# Questions to Put to a Nanobody Facing a Fido Domain

The target is a Fido domain-containing protein from Pseudonocardiaceae.

Target sequence: MADWRYLTSAELIELSRPHGAGPVIKPEGLESAVAAPARTFGGDELYPDVADKAAALAYGVVKVHHPFMDGNKRTAAIGMLTFCYVNGFVPMITQSELVALIVLAARGDADQAAMAGFVRDRLS

Starting nanobody, numbered sequentially along the chain as shown: QVQLQESGGGLVQPGGSLRLSCAASGDISSALMLGWYRQSPGKQRELVATINLYDETRHVYSVKGRFTISRENAKNAWYLQMNSLKPEDTGVYYCHAVLDPFDSSWGQGTQVTVSS

Predicted starting complex, target first:
Amino acid sequence: MADWRYLTSAELIELSRPHGAGPVIKPEGLESAVAAPARTFGGDELYPDVADKAAALAYGVVKVHHPFMDGNKRTAAIGMLTFCYVNGFVPMITQSELVALIVLAARGDADQAAMAGFVRDRLS
Amino acid sequence: QVQLQESGGGLVQPGGSLRLSCAASGDISSALMLGWYRQSPGKQRELVATINLYDETRHVYSVKGRFTISRENAKNAWYLQMNSLKPEDTGVYYCHAVLDPFDSSWGQGTQVTVSS
């Protein structure tokens, strides 16, 4: 089994607070979003690399569950970047690129796979 | 944004050791990731080692068992202990700190040369 570092709900809340996110209004949705990167199907990881996992987290926050009263887009961005960093990968993504990607995802104009591909192409 | 300064580079013979230090101008205790990168002439900057907020370390395969990253929060510093140095380890070594997901800092670099 890979030794991945996964973010908890508490960690994501704390990371997001300085950026104006909160409060949590759907705690079960937040738990589902932070659990998504570790999800398996038939014994295999559904999201096997860091890019797939980071995208699963971000998409879960901004599109699927929307667990914060305010700041879901910012939290999705924070979660995506932080997941990469704590797992030893440096995402070479400008803030403007990331905002554009998250906005597209929130609108339904970029799917989770597109987000993963974007991240994967920019890992150092 | 914090300022970072590397030290400890120099000329060393193959099989020798060096310890690189990175000093930060501010608190690093909550940094998401602290790292060391290196750049050989004509090549892209490459990851060497990281240590995260939880003191979990990651080293690239080519340095595993020879290099060790560590941190000292009280001194706002982290280190790269480099043992059993090889000529292919030659390059400019950069420290890197991510204090916020949207903000990272790089040092100016310190030269490491492994040559007889």
């Amino acid at each position: 089994m890979a030794d991945w570092r996964y973010l908890t709900s508490a960690e994501l809340i704390e990371l997001s607070r300085p950026h104006g996110a909160g409060p949590v209004i759907k705690p079960e949705g937040l738990e589902s979003a932070v659990a998504a990167p570790a999800r398996t199907f038939g014994g295999d990881e559904l999201y096997p690399d860091v890019a797939d996992k980071a995208a699963a987290l971000a998409y879960g926050v901004v599109k699927v569950h929307h667990p914060f009263m305010d700041g879901n887009k910012r939290t999705a961005a924070i979660g995506m970047l932080t997941f990469c960093y704590v797992n030893g990968f440096v995402p070479m993504i400008t803030q403007s690129e990331l905002v554009a990607l998250i906005v597209l995802a929130a609108r339904g104009d970029a799917d989770q796979a597109a987000m993963a591909g974007f991240v994967r192409d920019r890992l150092s | 944004q914090v300022q970072l300064q590397e030290s400890g580079g120099g000329l060393v013979q193959p099989g020798g050791s060096l310890r690189l230090s990175c000093a930060a101008s501010g608190d690093i205790s909550s940094a998401l990731m602290l790292g060391w990168y290196r750049q050989s002439p004509g090549k892209q900057r490459e990851l060497v080692a990281t240590i995260n907020l939880y003191d979990e370390t990651r080293h690239v395969y080519s340095v595993k068992g020879r290099f060790t990253i560590s941190r000292e929060n009280a001194k706002n510093a982290w280190y790269l202990q480099m043992n059993s140095l090889k000529p292919e380890d030659t390059g400019v070594y950069y420290c890197h700190a991510v204090l916020d997901p949207f903000d990272s800092s790089w040092g100016q670099g310190t030269q490491v040369t492994v040559s007889s």

Every structure here, and every verdict on binding, is the output of computation and not of a laboratory measurement.

## Y54R

Q: Tyr54 sits in CDR2 of the binder. The first variant makes it arginine, trading an aromatic ring for a long, positively charged chain. What happens to binding?

A: The variant ranks about level with the starting design, which remains the incumbent. Tyr54 lies against the target's Arg5 and Glu11 and hydrogen-bonds to Glu11. Arg54 forms a salt bridge with Glu11 instead, and its side chain hydrogen-bonds to the backbone of the target's Tyr6. One set of polar contacts probably makes up for the other.

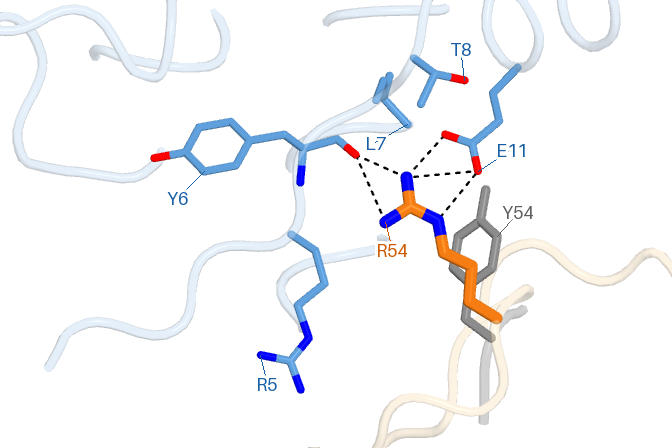
Y54R, with the old side chain in gray, the new one in orange and target residues, including Arg5, Tyr6 and Glu11, in blue. In every panel, a dashed line is a polar contact in that particular model; the description keeps to bonds found in a majority of the models.

## R58G

Q: Arg58 is also in CDR2. What if the substitution is glycine, which has no side chain at all?

A: The variant is predicted to impair binding, so the incumbent stays. The Arg58 side chain hydrogen-bonds to the backbone of the target's Asn87 and rests against Phe89. Gly58 holds no lasting contact with the target. The likely reason is simple: with the side chain gone, nothing is left to make either contact.

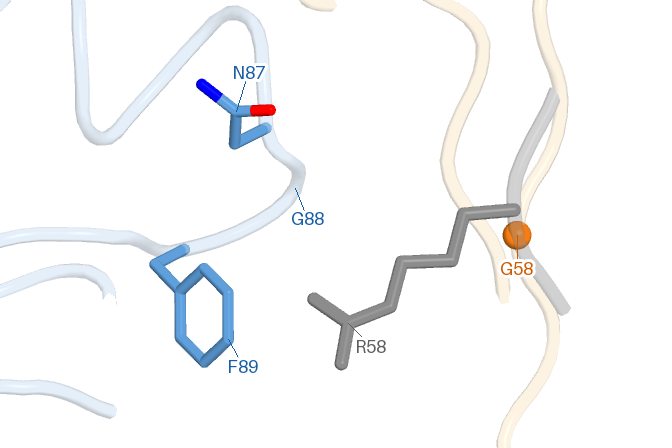
R58G beside the target's Asn87, Gly88 and Phe89.

## M33A

Q: Met33, in CDR1, is long and hydrophobic. What does cutting it back to alanine do?

A: The variant ranks higher and becomes the new incumbent, so Ala33 is carried forward. Met33 touches the target's Tyr85 and Val90, while Ala33 keeps only Tyr85. Elsewhere, the binder's Leu47 gains Ser124, but His96 loses Val90 and Pro101 loses Leu81. The contacts alone do not account for a gain; a smaller side chain may simply fit better here.

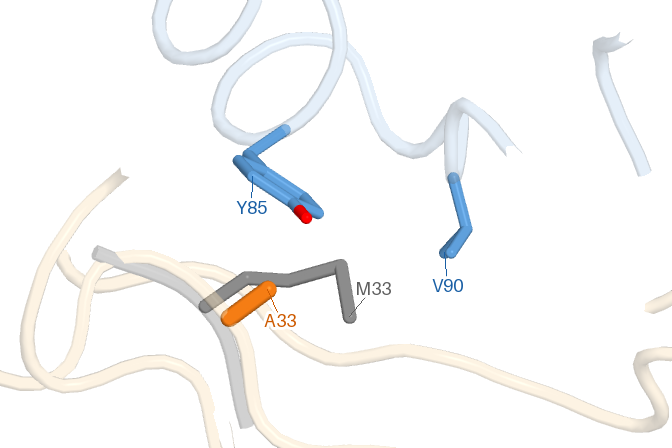
M33A beside the target's Tyr85 and Val90.

## D100Y

Q: Asp100 is a small, negatively charged residue in CDR3. How does the incumbent fare with a bulky tyrosine there?

A: The substitution is expected to reduce affinity, and the incumbent is kept. Asp100 hydrogen-bonds to the target's His19; Tyr100 finds no stable partner. The neighboring Phe102 gives up His19 and Ile78 for Gln95, and Leu47 loses Ser124, although Pro101 regains Leu81. Tyrosine's bulk probably disturbs the loop without replacing the lost bond.

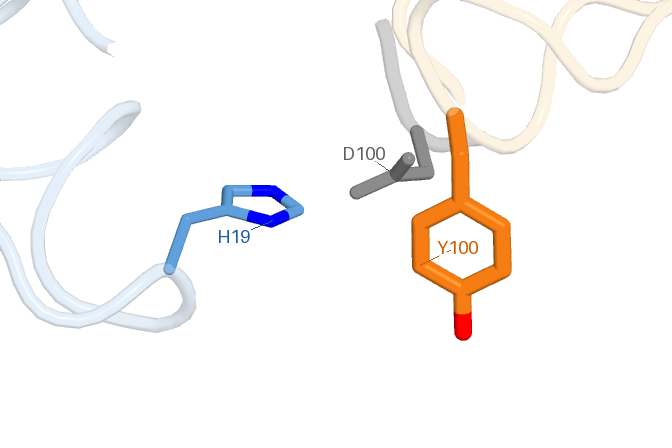
D100Y beside the target's His19.

## F102Y

Q: Phe102, in CDR3, lies against the target's His19, Arg74, Ala77, Ile78 and Leu81. Tyrosine keeps the ring and adds one hydroxyl. Does that matter?

A: It does: the variant ranks lower and the incumbent stands. Tyr102 still reaches His19, Ile78 and Leu81 but lets go of Arg74 and Ala77, while Pro101 picks up Leu81. A polar hydroxyl is probably a poor match for a largely hydrophobic patch.

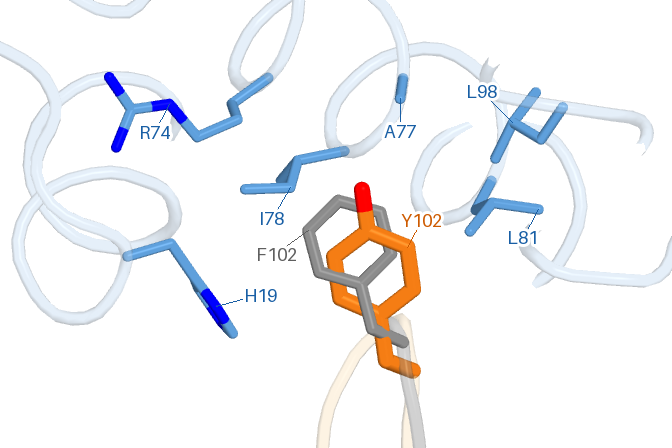
F102Y among target residues including His19, Ala77, Ile78 and Leu81.

## Y54L

Q: Back to position 54 in CDR2. Leucine is hydrophobic, like part of tyrosine, but has no ring and no hydroxyl. What follows?

A: A large predicted loss, and the incumbent remains. Tyr54 touches the target's Arg5 and hydrogen-bonds to Glu11. Leu54 only grazes Arg5, and the binder's Glu56 also loses its salt bridge with Arg5. Leucine cannot form a side-chain hydrogen bond, which plausibly accounts for part of the drop.

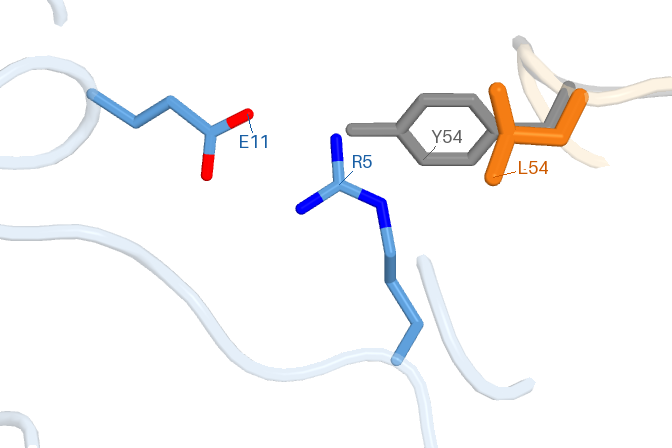
Y54L beside the target's Arg5 and Glu11.

## F102S

Q: Suppose Phe102 becomes serine, which is small and polar. What then?

A: The variant is predicted to diminish binding severely, and the incumbent is unchanged. Phe102 touches the target's His19, Arg74, Ala77, Ile78 and Leu81. For Ser102 the modelling gives no placement reliable enough to read contacts from. Serine is probably too small and too polar to stand in for the ring.

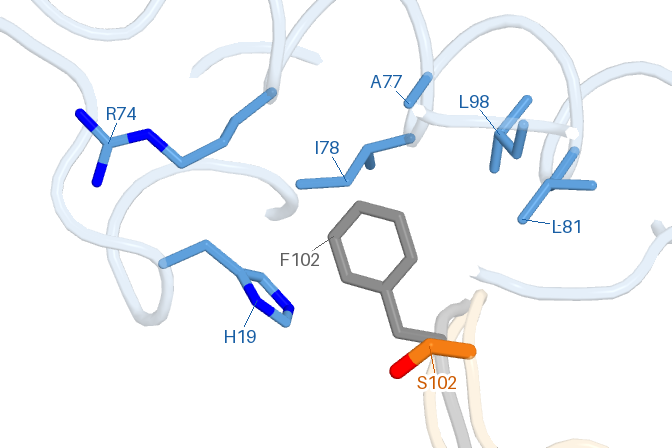
F102S among target residues including His19, Ala77, Ile78 and Leu81.

## E56I

Q: Glu56, in CDR2, forms a salt bridge with the target's Arg5. What does replacing that charge with the hydrophobic isoleucine do?

A: The substitution is predicted to boost binding by a wide margin. This is the new incumbent, carrying Ile56 along with Ala33. The salt bridge disappears, and Ile56 makes only light contact with Arg5, Val86, Asn87 and Gly88. Around it, Leu32 gains Tyr85, Thr50 gains Val90, and the Asn52 side chain hydrogen-bonds to the backbone of Tyr85; Tyr37 loses Val90, Leu47 loses Ser124 and Asn52 loses its packing against Val86. A hydrophobic side chain may suit the surroundings of Val86 better than a charged one, though such light contacts hardly explain so large a gain.

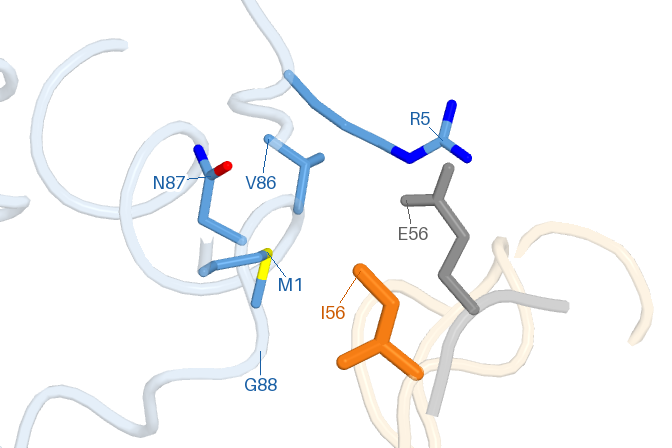
E56I beside target residues including Arg5, Val86, Asn87 and Gly88.

## Y54N

Q: In this incumbent, Tyr54 rests on the target's Arg5 and Val86. Can asparagine, short and polar, take over?

A: The variant ranks far lower, and the incumbent stays. Asn54 has only slight contact with Arg5 and none with Val86. It is probably too small to cover the surface that tyrosine covers.

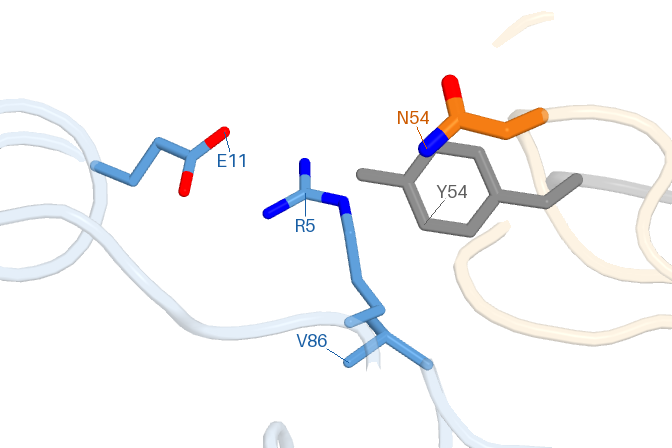
Y54N beside the target's Arg5, Glu11 and Val86.

## Y54I

Q: Would a branched hydrophobic residue, isoleucine, serve better at position 54, given that Val86 is hydrophobic too?

A: This substitution is expected to reduce affinity greatly, and the incumbent holds. Tyr54's contacts with the target's Arg5 and Val86 both vanish, and Ile54 keeps no steady partner. Hydrophobic character without an aromatic ring does not appear to be enough.

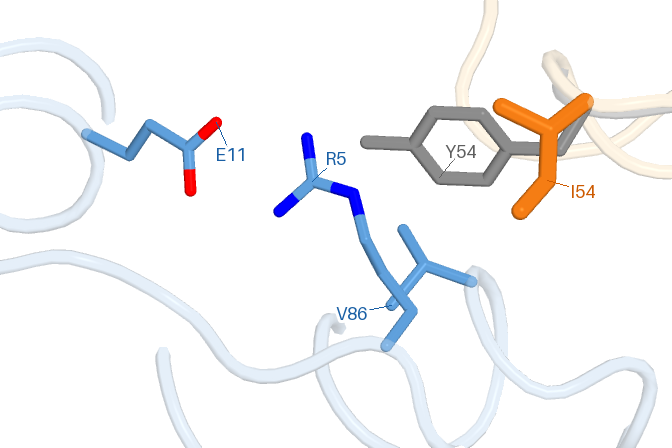
Y54I beside the target's Arg5, Glu11 and Val86.

## Y54V

Q: And valine, a smaller branched residue at the same place?

A: Again a large predicted loss, with the incumbent kept. Tyr54 touches the target's Arg5 and Val86, but the model of the Val54 variant is too uncertain to say what replaces those contacts. Valine's small size and missing ring are the likely handicap.

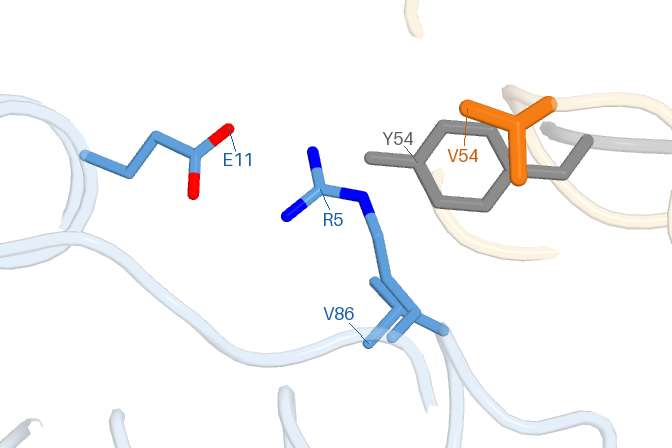
Y54V beside the target's Arg5, Glu11 and Val86.

## Y54Q

Q: Glutamine is longer than asparagine and still polar. Is length what position 54 needs?

A: Not by itself: the variant is predicted to impair binding strongly, and the incumbent stays. Gln54 keeps the contact with the target's Arg5 but loses Val86. The neighboring Leu53 loses Val86 as well, while Asn52 gains it. A flexible polar chain probably makes a weaker partner for Val86 than a ring does.

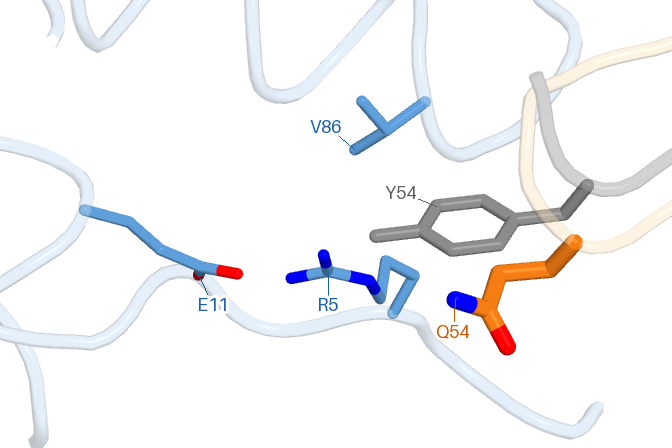
Y54Q beside the target's Arg5, Glu11 and Val86.

## Y54H

Q: Histidine is polar, but it has an aromatic ring. How does it compare with Tyr54?

A: The two rank about equal, so the incumbent is not replaced. His54 keeps both of tyrosine's contacts, with the target's Arg5 and Val86, and adds a hydrogen bond to Arg5. Its ring is the plausible reason it holds up where the residues without one, tried in this same incumbent, do not.

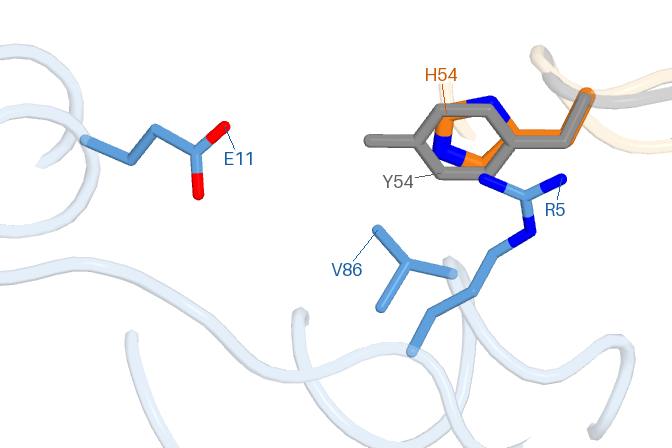
Y54H beside the target's Arg5, Glu11 and Val86.

## R58Q

Q: Arg58 now lies against the target's Gly88, and its side chain hydrogen-bonds to the backbone of Ser124. What if glutamine, uncharged but still fairly long, takes its place?

A: Predicted binding is essentially unchanged, and the incumbent remains. Gln58 has only faint contact with Gly88 and Ser124. The weaker contacts would suggest a loss, so they do not explain the tie; perhaps the positive charge matters little here.

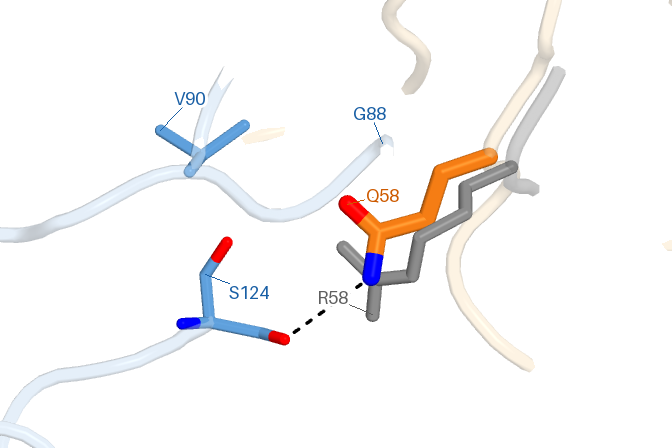
R58Q beside the target's Gly88, Val90 and Ser124.

## T50I

Q: Thr50, in CDR2, touches the target's Val90. Does the larger, fully hydrophobic isoleucine improve on it?

A: The variant ranks far lower, and the incumbent stays. Ile50 still touches Val90, but the binder's Leu53 loses Val86. That one lost contact seems too little for so large a drop; isoleucine's extra bulk may be unwelcome here.

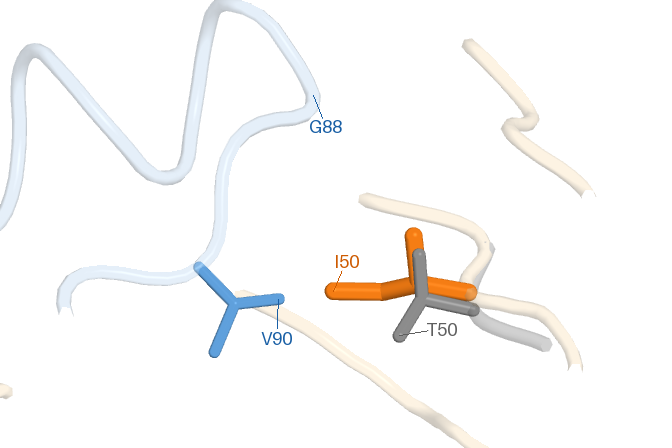
T50I beside the target's Gly88 and Val90.

## I56N

Q: Ile56 makes light contact with the target's Arg5, Val86, Asn87 and Gly88. What does a polar asparagine do there?

A: It brings a predicted loss, and the incumbent keeps Ile56. Asn56 retains only a faint touch on Val86, although Leu47 gains Ser124. The result fits the idea that this position favors a hydrophobic side chain.

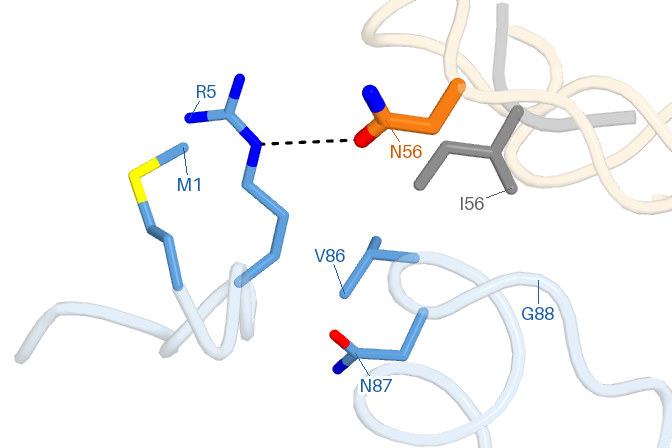
I56N beside target residues including Arg5, Val86, Asn87 and Gly88.

## P101V

Q: Pro101, in CDR3, touches the target's Leu81. Valine is also hydrophobic but lacks proline's rigid ring. Does the exchange matter?

A: The variant is predicted to improve binding and becomes the incumbent. Val101 keeps Leu81, so the visible changes lie elsewhere. The binder's Tyr37 gains contacts with Met92 and Ser124, including a hydrogen bond to Ser124, while Asp100 loses its bond to His19. Losing proline's rigidity may let the loop settle differently.

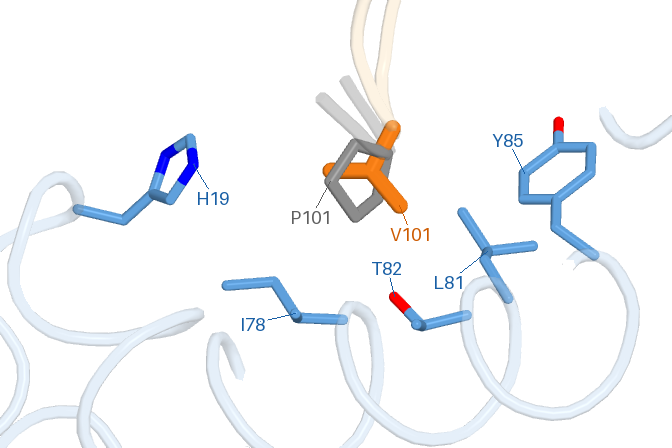
P101V beside target residues including His19, Ile78 and Leu81.

## The final design

The last incumbent is the best design overall. It carries M33A, E56I and P101V, and is predicted to bind far better than the starting nanobody.

Final nanobody: QVQLQESGGGLVQPGGSLRLSCAASGDISSALALGWYRQSPGKQRELVATINLYDITRHVYSVKGRFTISRENAKNAWYLQMNSLKPEDTGVYYCHAVLDVFDSSWGQGTQVTVSS

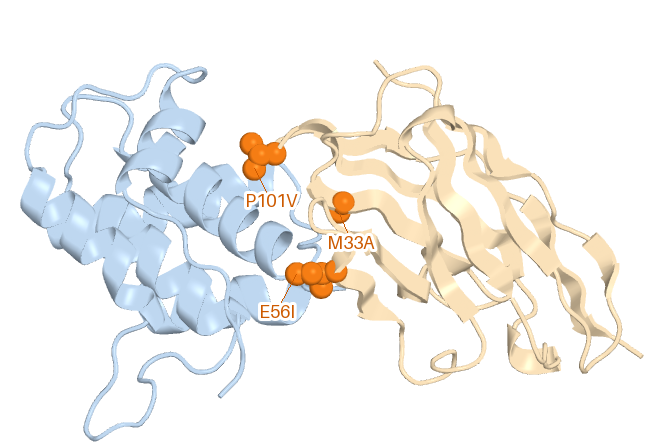
The whole final complex, with the target in pale blue, the binder in pale orange and the side chains that differ from the start as orange spheres.

## What does this target want from a binder?

Q: Which positions carry the interface, and what does each one need?

A: The predictions favor an aromatic side chain at two places. Position 102 wants phenylalanine, which in the final model lies against the target's His19, Ile78, Leu81 and Leu98; tyrosine costs something and serine far more. Position 54 wants tyrosine or histidine, beside Arg5 and Val86. Asparagine, glutamine, leucine, isoleucine and valine all bring large predicted losses there. Arginine matched tyrosine, but only in the starting design.

Position 56 favors isoleucine over both glutamate and asparagine, even at the price of a salt bridge with Arg5. Position 101 favors valine over proline, beside Leu81. Size also counts: alanine outranks methionine at 33, near Tyr85, and threonine far outranks isoleucine at 50, near Val90. Position 58 needs a side chain, and arginine and glutamine serve about equally well, whereas glycine does not. Aspartate is preferred to tyrosine at 100, yet its bond to His19 is absent from the final model, so that bond seems dispensable.

Q: What is best avoided?

A: The predictions advise against removing the ring at 102, putting non-aromatic hydrophobic or short polar residues at 54, and adding bulk at 50 or 100. They also warn against judging a substitution by its own contacts alone, since several of the changes that accompany gains appear at neighboring residues. Tyr37, Leu32 and Val98 also touch the target in the final model, but they were never varied, so their needs remain open.